# Fitting a minibinder to a PIN domain nuclease

How do you grip a surface where greasy side chains sit right beside acidic ones? A binder must cover the first without burying the second unpartnered. Our target, a PIN domain nuclease from Gammaproteobacteria, poses that problem. Every complex here is a computer model, and every binding outcome is a prediction drawn from such models.

The target: MKLFLIDTHILLWWLCESPRLRPEIKNLIANPYNEIYVSSVSLWEASIKRALGRLEFDQEEILIAIEYGRFRELPITVQHGLVAGNLPRHHDDPFDRMLIAQAQVEGLSIIT

Our 69-residue starting binder: MSPRVRRIYGIGVQAHQKEKGQRRMSGEDLSKAEQEAVFRGFLAIFAERLKLTDDQVAEILAAFRELLQ

Backbone model:
């Protein structure tokens, strides 16, 4: 069993059938022995962009993919917040910092 | 099948396999007719929430019937 955390772009490219989604990543997501997590922070980031008119996607499809499909929701915890705040200054984007923190705390491999 | 319809079909197959596995663990093995009934239940939910056309629903169901063979 392999445990993965996908970032916001991977999720959106999956939903839009983007050619930017590499075939190897499609295979990882499709493999039933892998557990694929989607962070609430990625949904938050995507929803902000959608509200600003900078992104389009079907929110119901994401909800169905989590409820019935391959994706498992990963909520933000207090520990995730503390670890994210203490990360080195290699990352300026707060959404990326949270994903890194969640991956470290939960022992997940990030797919980017 | 369009890329969107293919993704929805994939989600339905995953939901069905999860339900089938849960029933096997409780001692219930589903016949092919029962498996189709379970899948149709998920497909009905998806059709309503995702506003699938009758043609898209038929296309997804046909793909599932092929998988059962």
């Amino acid at each position: 069993m392999k445990l993965f955390l996908i970032d916001t772009h991977i999720l959106l490219w999956w939903l839009c059938e983007s050619p930017r989604l590499r075939p190897e990543i499609k295979n990882l997501i499709a493999n039933p022995y892998n557990e694929i997590y989607v962070s609430s922070v990625s949904l938050w980031e995507a929803s902000i962009k959608r509200a600003l008119g900078r992104l389009e996607f079907d929110q119901e499809e994401i909800l169905i993919a989590i409820e019935y499909g391959r994706f498992r929701e990963l909520p933000i915890t207090v520990q995730h917040g503390l670890v994210a705040g203490n990360l080195p200054r290699h990352h300026d984007d707060p959404f990326d910092r949270m994903l890194i923190a969640q991956a470290q705390v939960e022992g997940l491999s990030i797919i980017t | 099948m369009s890329p969107r319809v293919r993704r929805i079909y994939g989600i339905g197959v995953q939901a069905h396999q999860k339900e089938k596995g849960q029933r096997r663990m409780s001692g219930e093995d589903l016949s092919k007719a029962e498996q189709e009934a379970v899948f149709r239940g998920f497909l009905a939910i998806f059709a309503e929430r995702l506003k699938l056309t009758d043609d898209q629903v038929a296309e997804i169901l046909a793909a599932f019937r092929e998988l059962l063979q």

On the target, I64, A65 and Y68 form a nonpolar helical patch, bordered by the acids D58, E60, E61 and E67. The binder meets it with two helices. Each trial makes replacements in the best binder so far, the incumbent, and is judged against it.

## I to Y at position 11, R to Q at position 40

I11, in the binder's first helix, rests on target I64, A65 and Y68. R40, in the second, has no steady partner. The predicted effect is strongly unfavorable for binding. No reliable pose emerges, so we cannot tell which replacement is responsible. We keep the starting design.

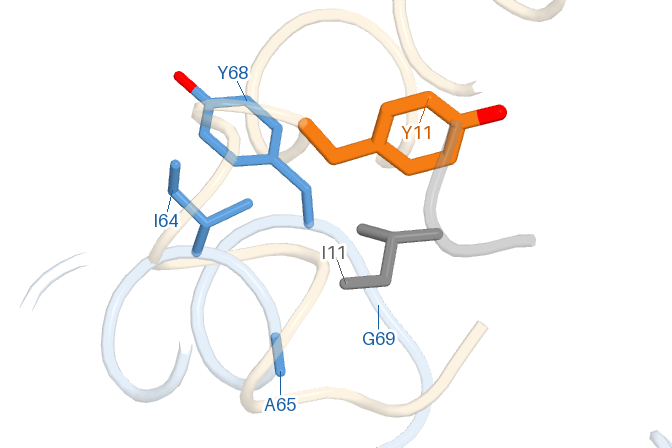
I to Y at position 11, overlaid on the earlier pose near I64, A65 and Y68, with the old side chain gray, the new orange and target residues blue. Dashes in these pictures mark polar contacts in a single prediction; the text goes by what most predictions agree on, which may be fewer bonds.

## R to E at position 7, Q to T at position 14, A to E at position 15

In the first helix, R7 pairs with target E61, touches E17 and hydrogen-bonds to the L15 backbone. Q14 bonds to the backbone of target R70, and A15 touches Y68. This variant's modeled hold is much weaker, and its placement is uncertain. Adding acids beside an acidic site plausibly causes repulsion.

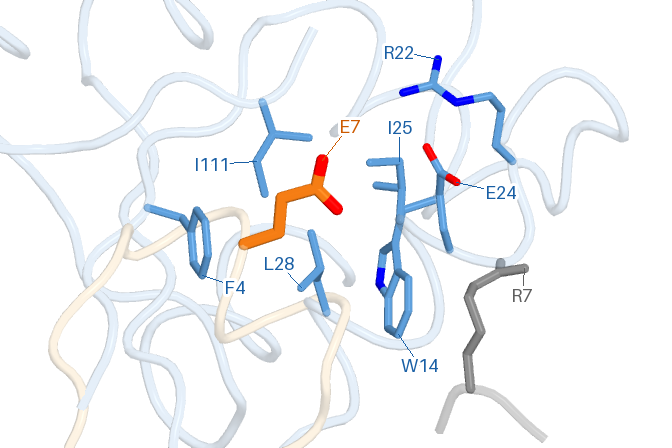
R to E at position 7, overlaid on the earlier pose, with target W14, R22 and I25.

## F to W at position 46, L to F at position 50

In the second helix, F46 covers target I64 and Y68, while L50 lies against E60, E61 and I64. With these replacements applied, contact should weaken sharply. The model finds no convincing arrangement. Perhaps two larger side chains crowd I64.

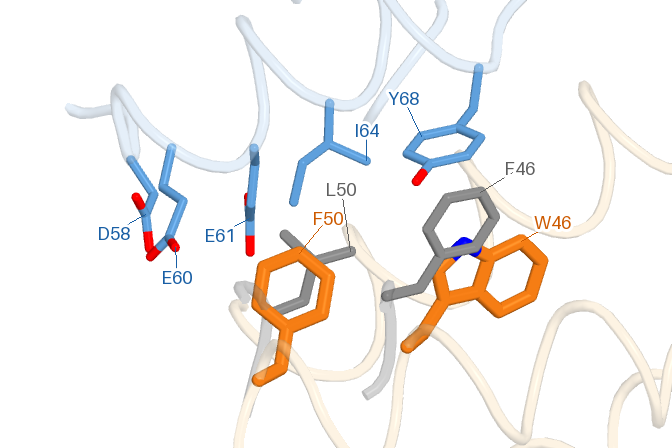
F to W at position 46 and L to F at position 50, near target E61, I64 and Y68.

## P to Q at position 3, F to I at position 42

P3, at the start of the first helix, touches target E17, and F42, in the second, meets Y68. With this pair, predicted binding weakens greatly. The pose is unresolved; losing a ring against Y68 or proline's rigidity might matter.

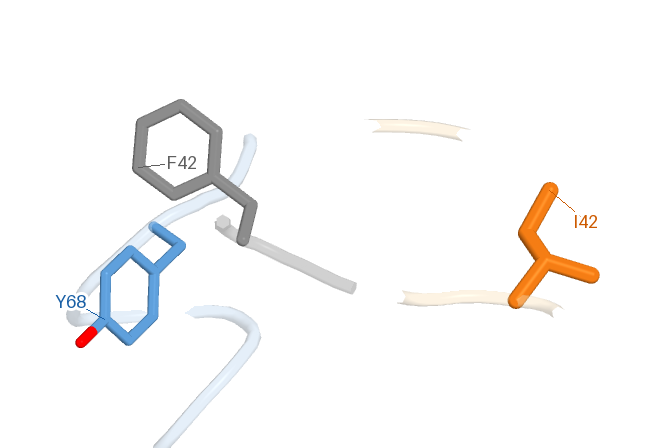
F to I at position 42, overlaid on the earlier pose beside target Y68.

## I to Y at position 11, R to Q at position 24

Again, I11 sits on target I64, A65 and Y68, while R24, in the first helix, makes no lasting contact. Once this variant is adopted, the binder is predicted to bind more tightly, and it becomes the incumbent.

Y11 gives up Y68 but keeps I64 and A65, and it now touches and hydrogen-bonds to E61. Tyrosine seems suited to this border, offering a ring to the nonpolar side and a hydroxyl to the acid. Binder R49 also settles against E60, while Q24 stays off the target. Yet the same tyrosine fared badly alongside Q40, so the accompanying replacement evidently matters, in a way the contacts don't explain.

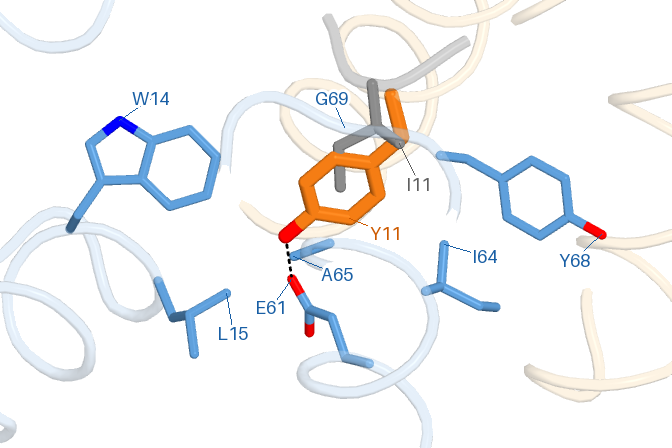
I to Y at position 11, among target W14, E61, I64 and A65.

## P to L at position 3, L to W at position 50

P3 touches target E17, and L50 lies over E60, E61 and I64. The computed effect is heavily unfavorable. No dependable complex forms, possibly because tryptophan fits poorly where leucine sat.

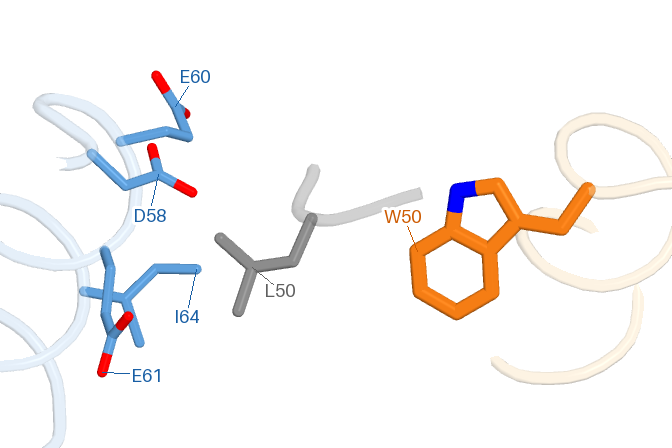
L to W at position 50, overlaid on the earlier pose near target E60, E61 and I64.

## A to G at position 15, L to V at position 50

A15 meets target Y68, and L50 reaches E60, E61 and I64. This variant's predicted hold is far weaker, with no clear docking. Both replacements remove carbon and favor helices less, so contact or fold could suffer.

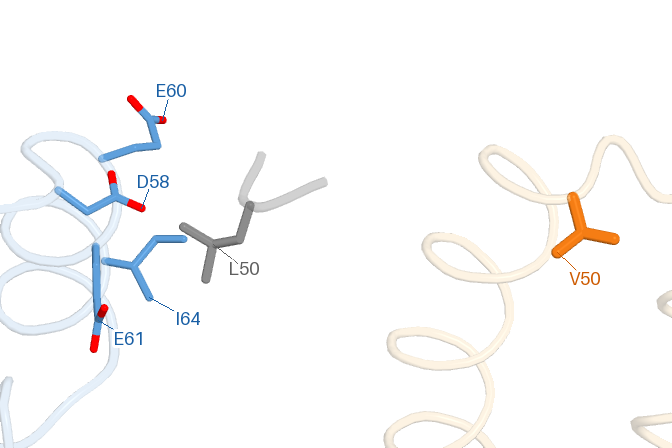
L to V at position 50, overlaid on the earlier pose near target E60, E61 and I64.

## F to Y at position 46, L to D at position 50

F46 and L50 share target I64, with F46 also meeting Y68 and L50 meeting E60 and E61. Here, contact should weaken severely. The model cannot place the binder with confidence. An aspartate facing two glutamates is a likely liability.

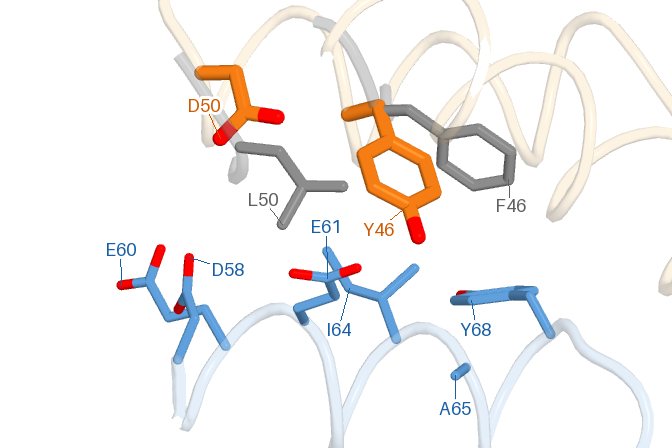
F to Y at position 46 and L to D at position 50, near target E60, E61, I64 and Y68.

## Y to M at position 11, R to K at position 49

Y11 hydrogen-bonds to target E61. R49, in the second helix, lies across I64 and forms salt bridges with E60 and E67. With these replacements, modeled binding weakens greatly.

M11 still touches E61, I64 and A65, but the hydrogen bond is gone. K49 keeps only I64, and binder P3 leaves E17. Charge alone seems insufficient at position 49: lysine lacks the broad arginine head that can span two acids.

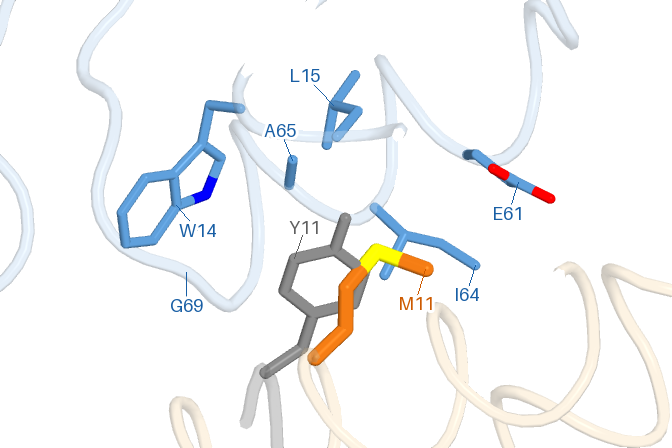
Y to M at position 11, among target W14, E61, I64 and A65.

## R to M at position 6, Y to W at position 11, R to Y at position 49

The incumbent's R6, in the first helix, pairs with target E17. Y11 bonds to E61, and R49 bridges E60 and E67. Once changed, the binder is expected to bind far more loosely. No trustworthy pose appears, perhaps because all these acids lose a polar partner together.

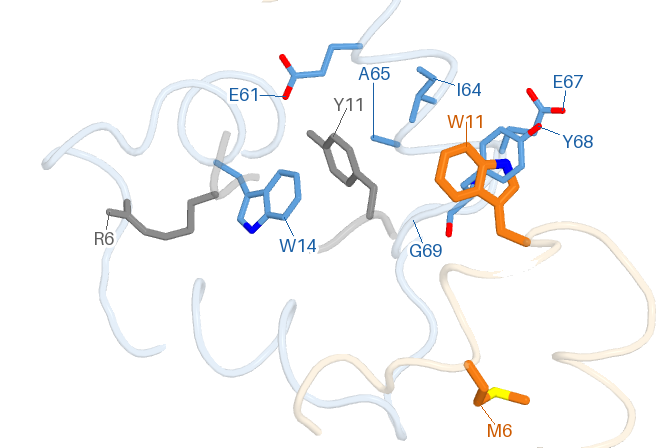
Y to W at position 11 and R to M at position 6, overlaid on the earlier pose, with target W14, E61 and I64.

## R to K at position 4, R to E at position 49

R4, in the first helix, forms a salt bridge with target D58, as R49 does with E60 and E67. The predicted effect is strongly unfavorable, leaving the pose in doubt. Reversing the charge between two glutamates is the likelier cause.

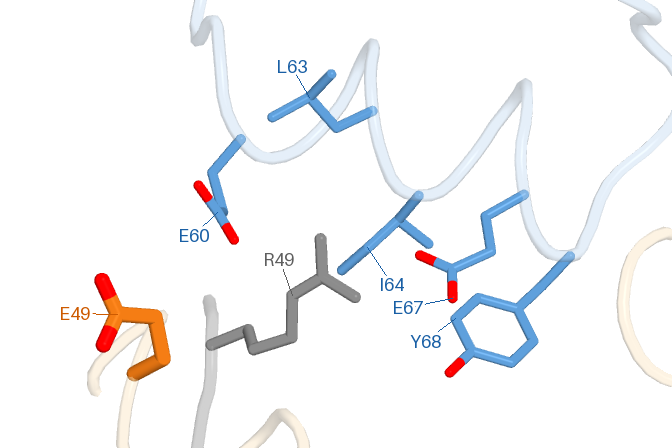
R to E at position 49, overlaid on the earlier pose near target E60, I64 and E67.

## R to E at position 4, R to H at position 49, L to F at position 50

R4, R49 and L50 line the target's acidic edge, from D58 to E67. This variant's computed hold is much weaker, with no settled placement. E4 would presumably repel D58, and histidine, short and mostly neutral, is a poor stand-in for arginine.

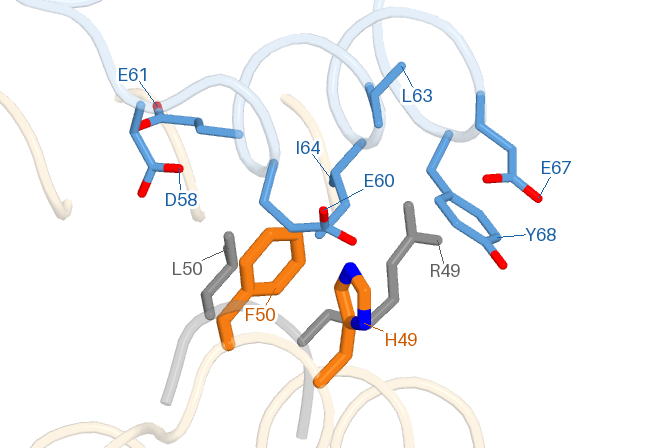
R to H at position 49 and L to F at position 50, overlaid on the earlier pose near target E60, I64 and E67.

## F to L at position 42, L to M at position 50

F42 leans on target Y68, and L50 on E60, E61 and I64. When both are replaced, contact should weaken sharply. No credible pose remains. Both stay nonpolar, so shape may matter here.

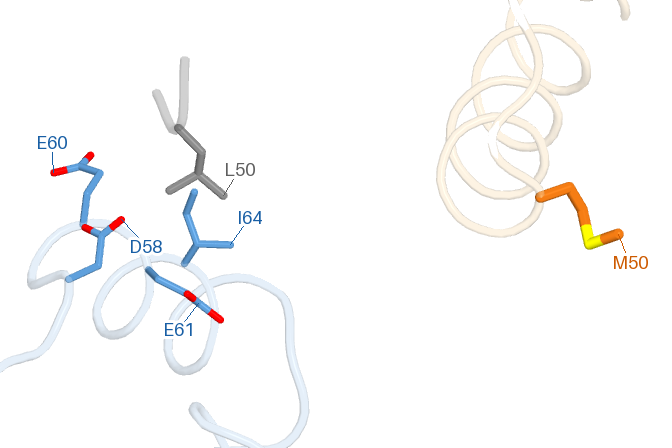
L to M at position 50, overlaid on the earlier pose near target E60, E61 and I64.

## Y to R at position 11, Q to H at position 14, A to P at position 44

Y11 bonds to target E61, and Q14 now rests against the loop residues G69 and R70. A44, in the second helix, has no steady partner. With this set, predicted binding weakens greatly. The arrangement is uncertain, though a charge at position 11 may sit badly over I64 and A65.

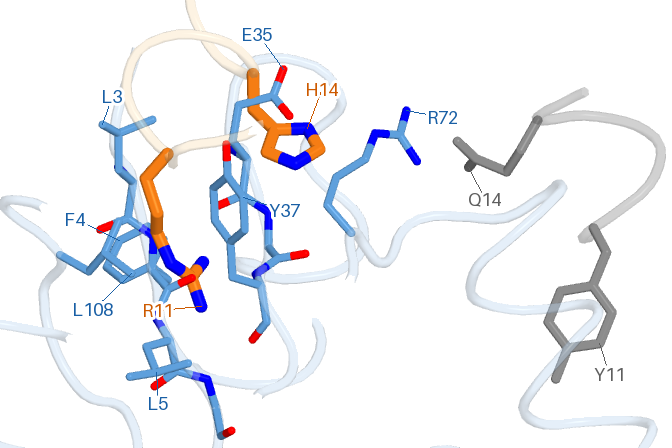
Y to R at position 11 and Q to H at position 14, overlaid on the earlier pose, with target F4, I36 and Y37.

## A to F at position 15, F to I at position 46

A15 and F46 both touch target Y68, and F46 also covers I64. Once these are replaced, the binder is predicted to bind far more loosely. Without a reliable pose, we can only suspect that redistributing bulk spoils the fit around Y68.

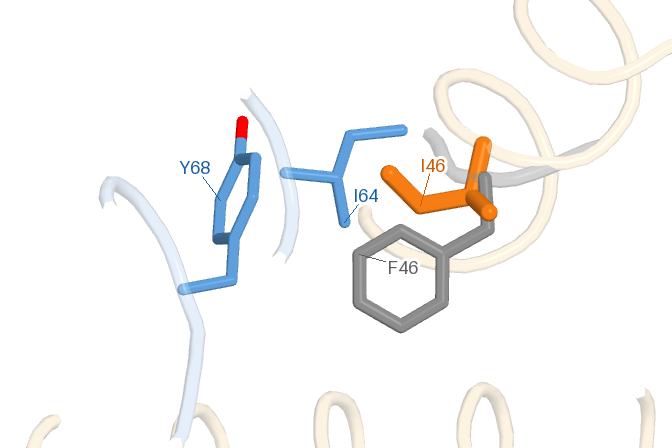
F to I at position 46, beside target I64 and Y68.

## Q to R at position 14, I to R at position 45

Q14 meets target G69 and R70, while I45, in the second helix, only grazes Y68. The modeled effect is heavily unfavorable.

R14 hydrogen-bonds to the backbone of Y68 and G69, and binder Y11 gains G69. But R14 also brings positive charge close to R70. R45 finds no steady partner, and binder R49 loses its bridge to E67 and its close fit against E60. Those costs apparently outweigh the new bonds.

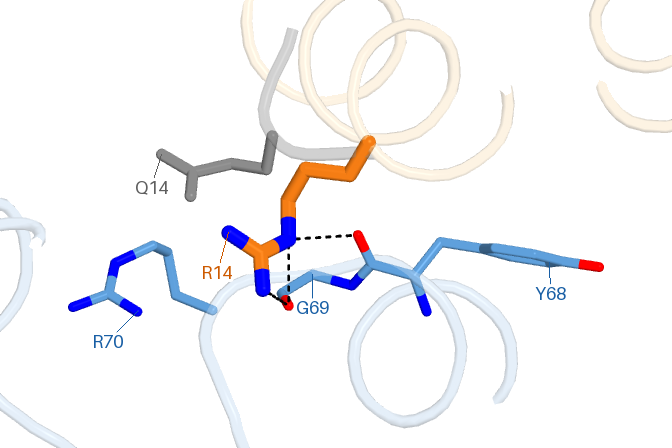
Q to R at position 14, beside target Y68, G69 and R70.

## Q to V at position 14, S to A at position 26, A to P at position 44

Q14 lies against target G69 and R70. Neither S26, in the first helix, nor A44 holds the target. This variant's predicted hold is much stronger, and it becomes the incumbent.

V14 keeps G69 and R70 and adds target P32, which binder V13 now touches too. A compact nonpolar side chain plausibly suits the proline ring without repelling R70. A26 and P44 make no lasting contact but could reshape the binder, so valine cannot take sole credit.

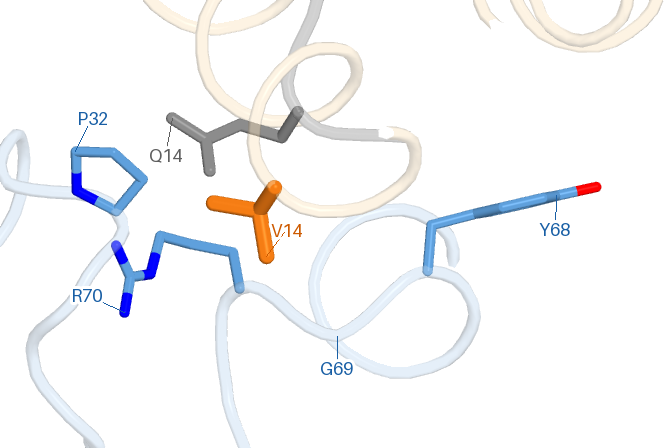
Q to V at position 14, among target P32, G69 and R70.

## P to L at position 3, L to M at position 50

P3 still touches target E17, and L50 still covers E60, E61 and I64. With both replaced, contact should weaken severely. The pose becomes doubtful, and the contacts offer no clear reason.

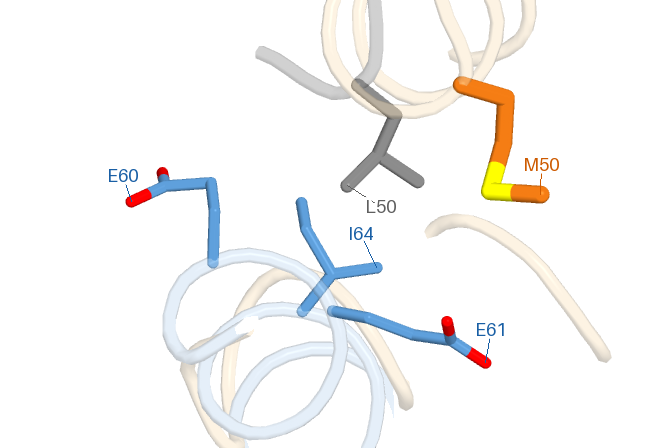
L to M at position 50, overlaid on the earlier pose near target E60, E61 and I64.

## I to L at position 45, L to I at position 50

I45 rests on target Y68, and L50 on E60, E61 and I64. With this swap, computed binding weakens greatly, and no firm placement emerges. These side chains are isomers, which suggests that branching matters as well as size.

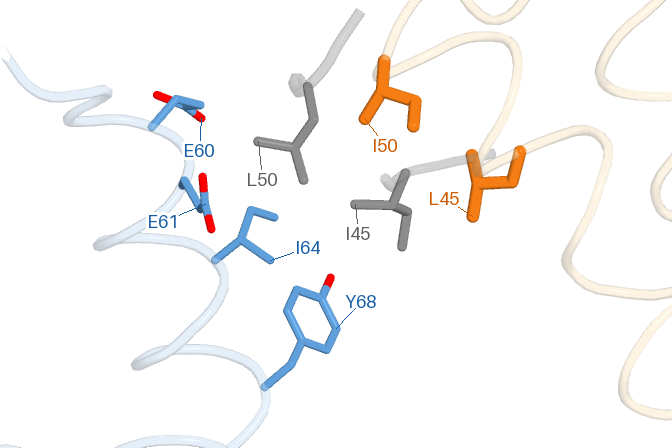
I to L at position 45 and L to I at position 50, overlaid on the earlier pose near target E61, I64 and Y68.

## What this target wants

The best design carries Y11, V14, Q24, A26 and P44. It has a confidently modeled interface and is predicted to bind far better than the start.

Its sequence: MSPRVRRIYGYGVVAHQKEKGQRQMAGEDLSKAEQEAVFRGFLPIFAERLKLTDDQVAEILAAFRELLQ

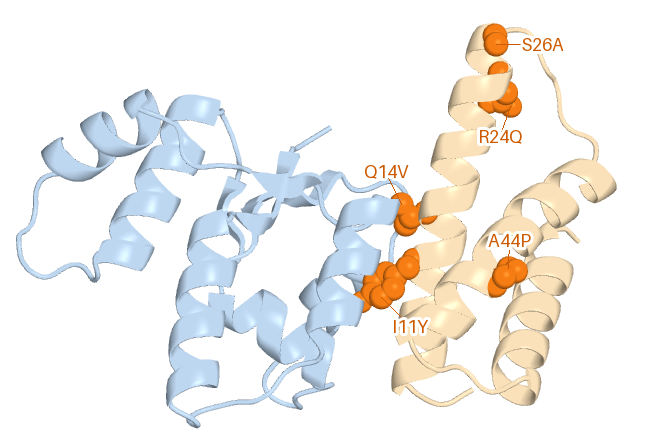
The final complex, with the target pale blue, the binder pale orange and side chains changed from the start as orange spheres.

The predictions favor a closely fitted nonpolar center. Binder A15, F42, I45 and F46 surround target Y68, while F46 and L50 cover I64. Every variant that replaces L50 fares much worse, though each carries other replacements too.

Around that center, they favor arginines facing the target's acids: R4 to D58, R7 to E17 and E61, and R49 to E60 and E67. At the border they favor Y11, which in the final model hydrogen-bonds to target W14 and E61. Toward the loops they favor compact nonpolar V13 and V14, against target P32.

The models argue against placing acids opposite the acidic edge, putting positive charge beside target R70, or reshaping the central side chains, even conservatively. Because these replacements all come in groups, the evidence is firmer for the combinations than for any single residue.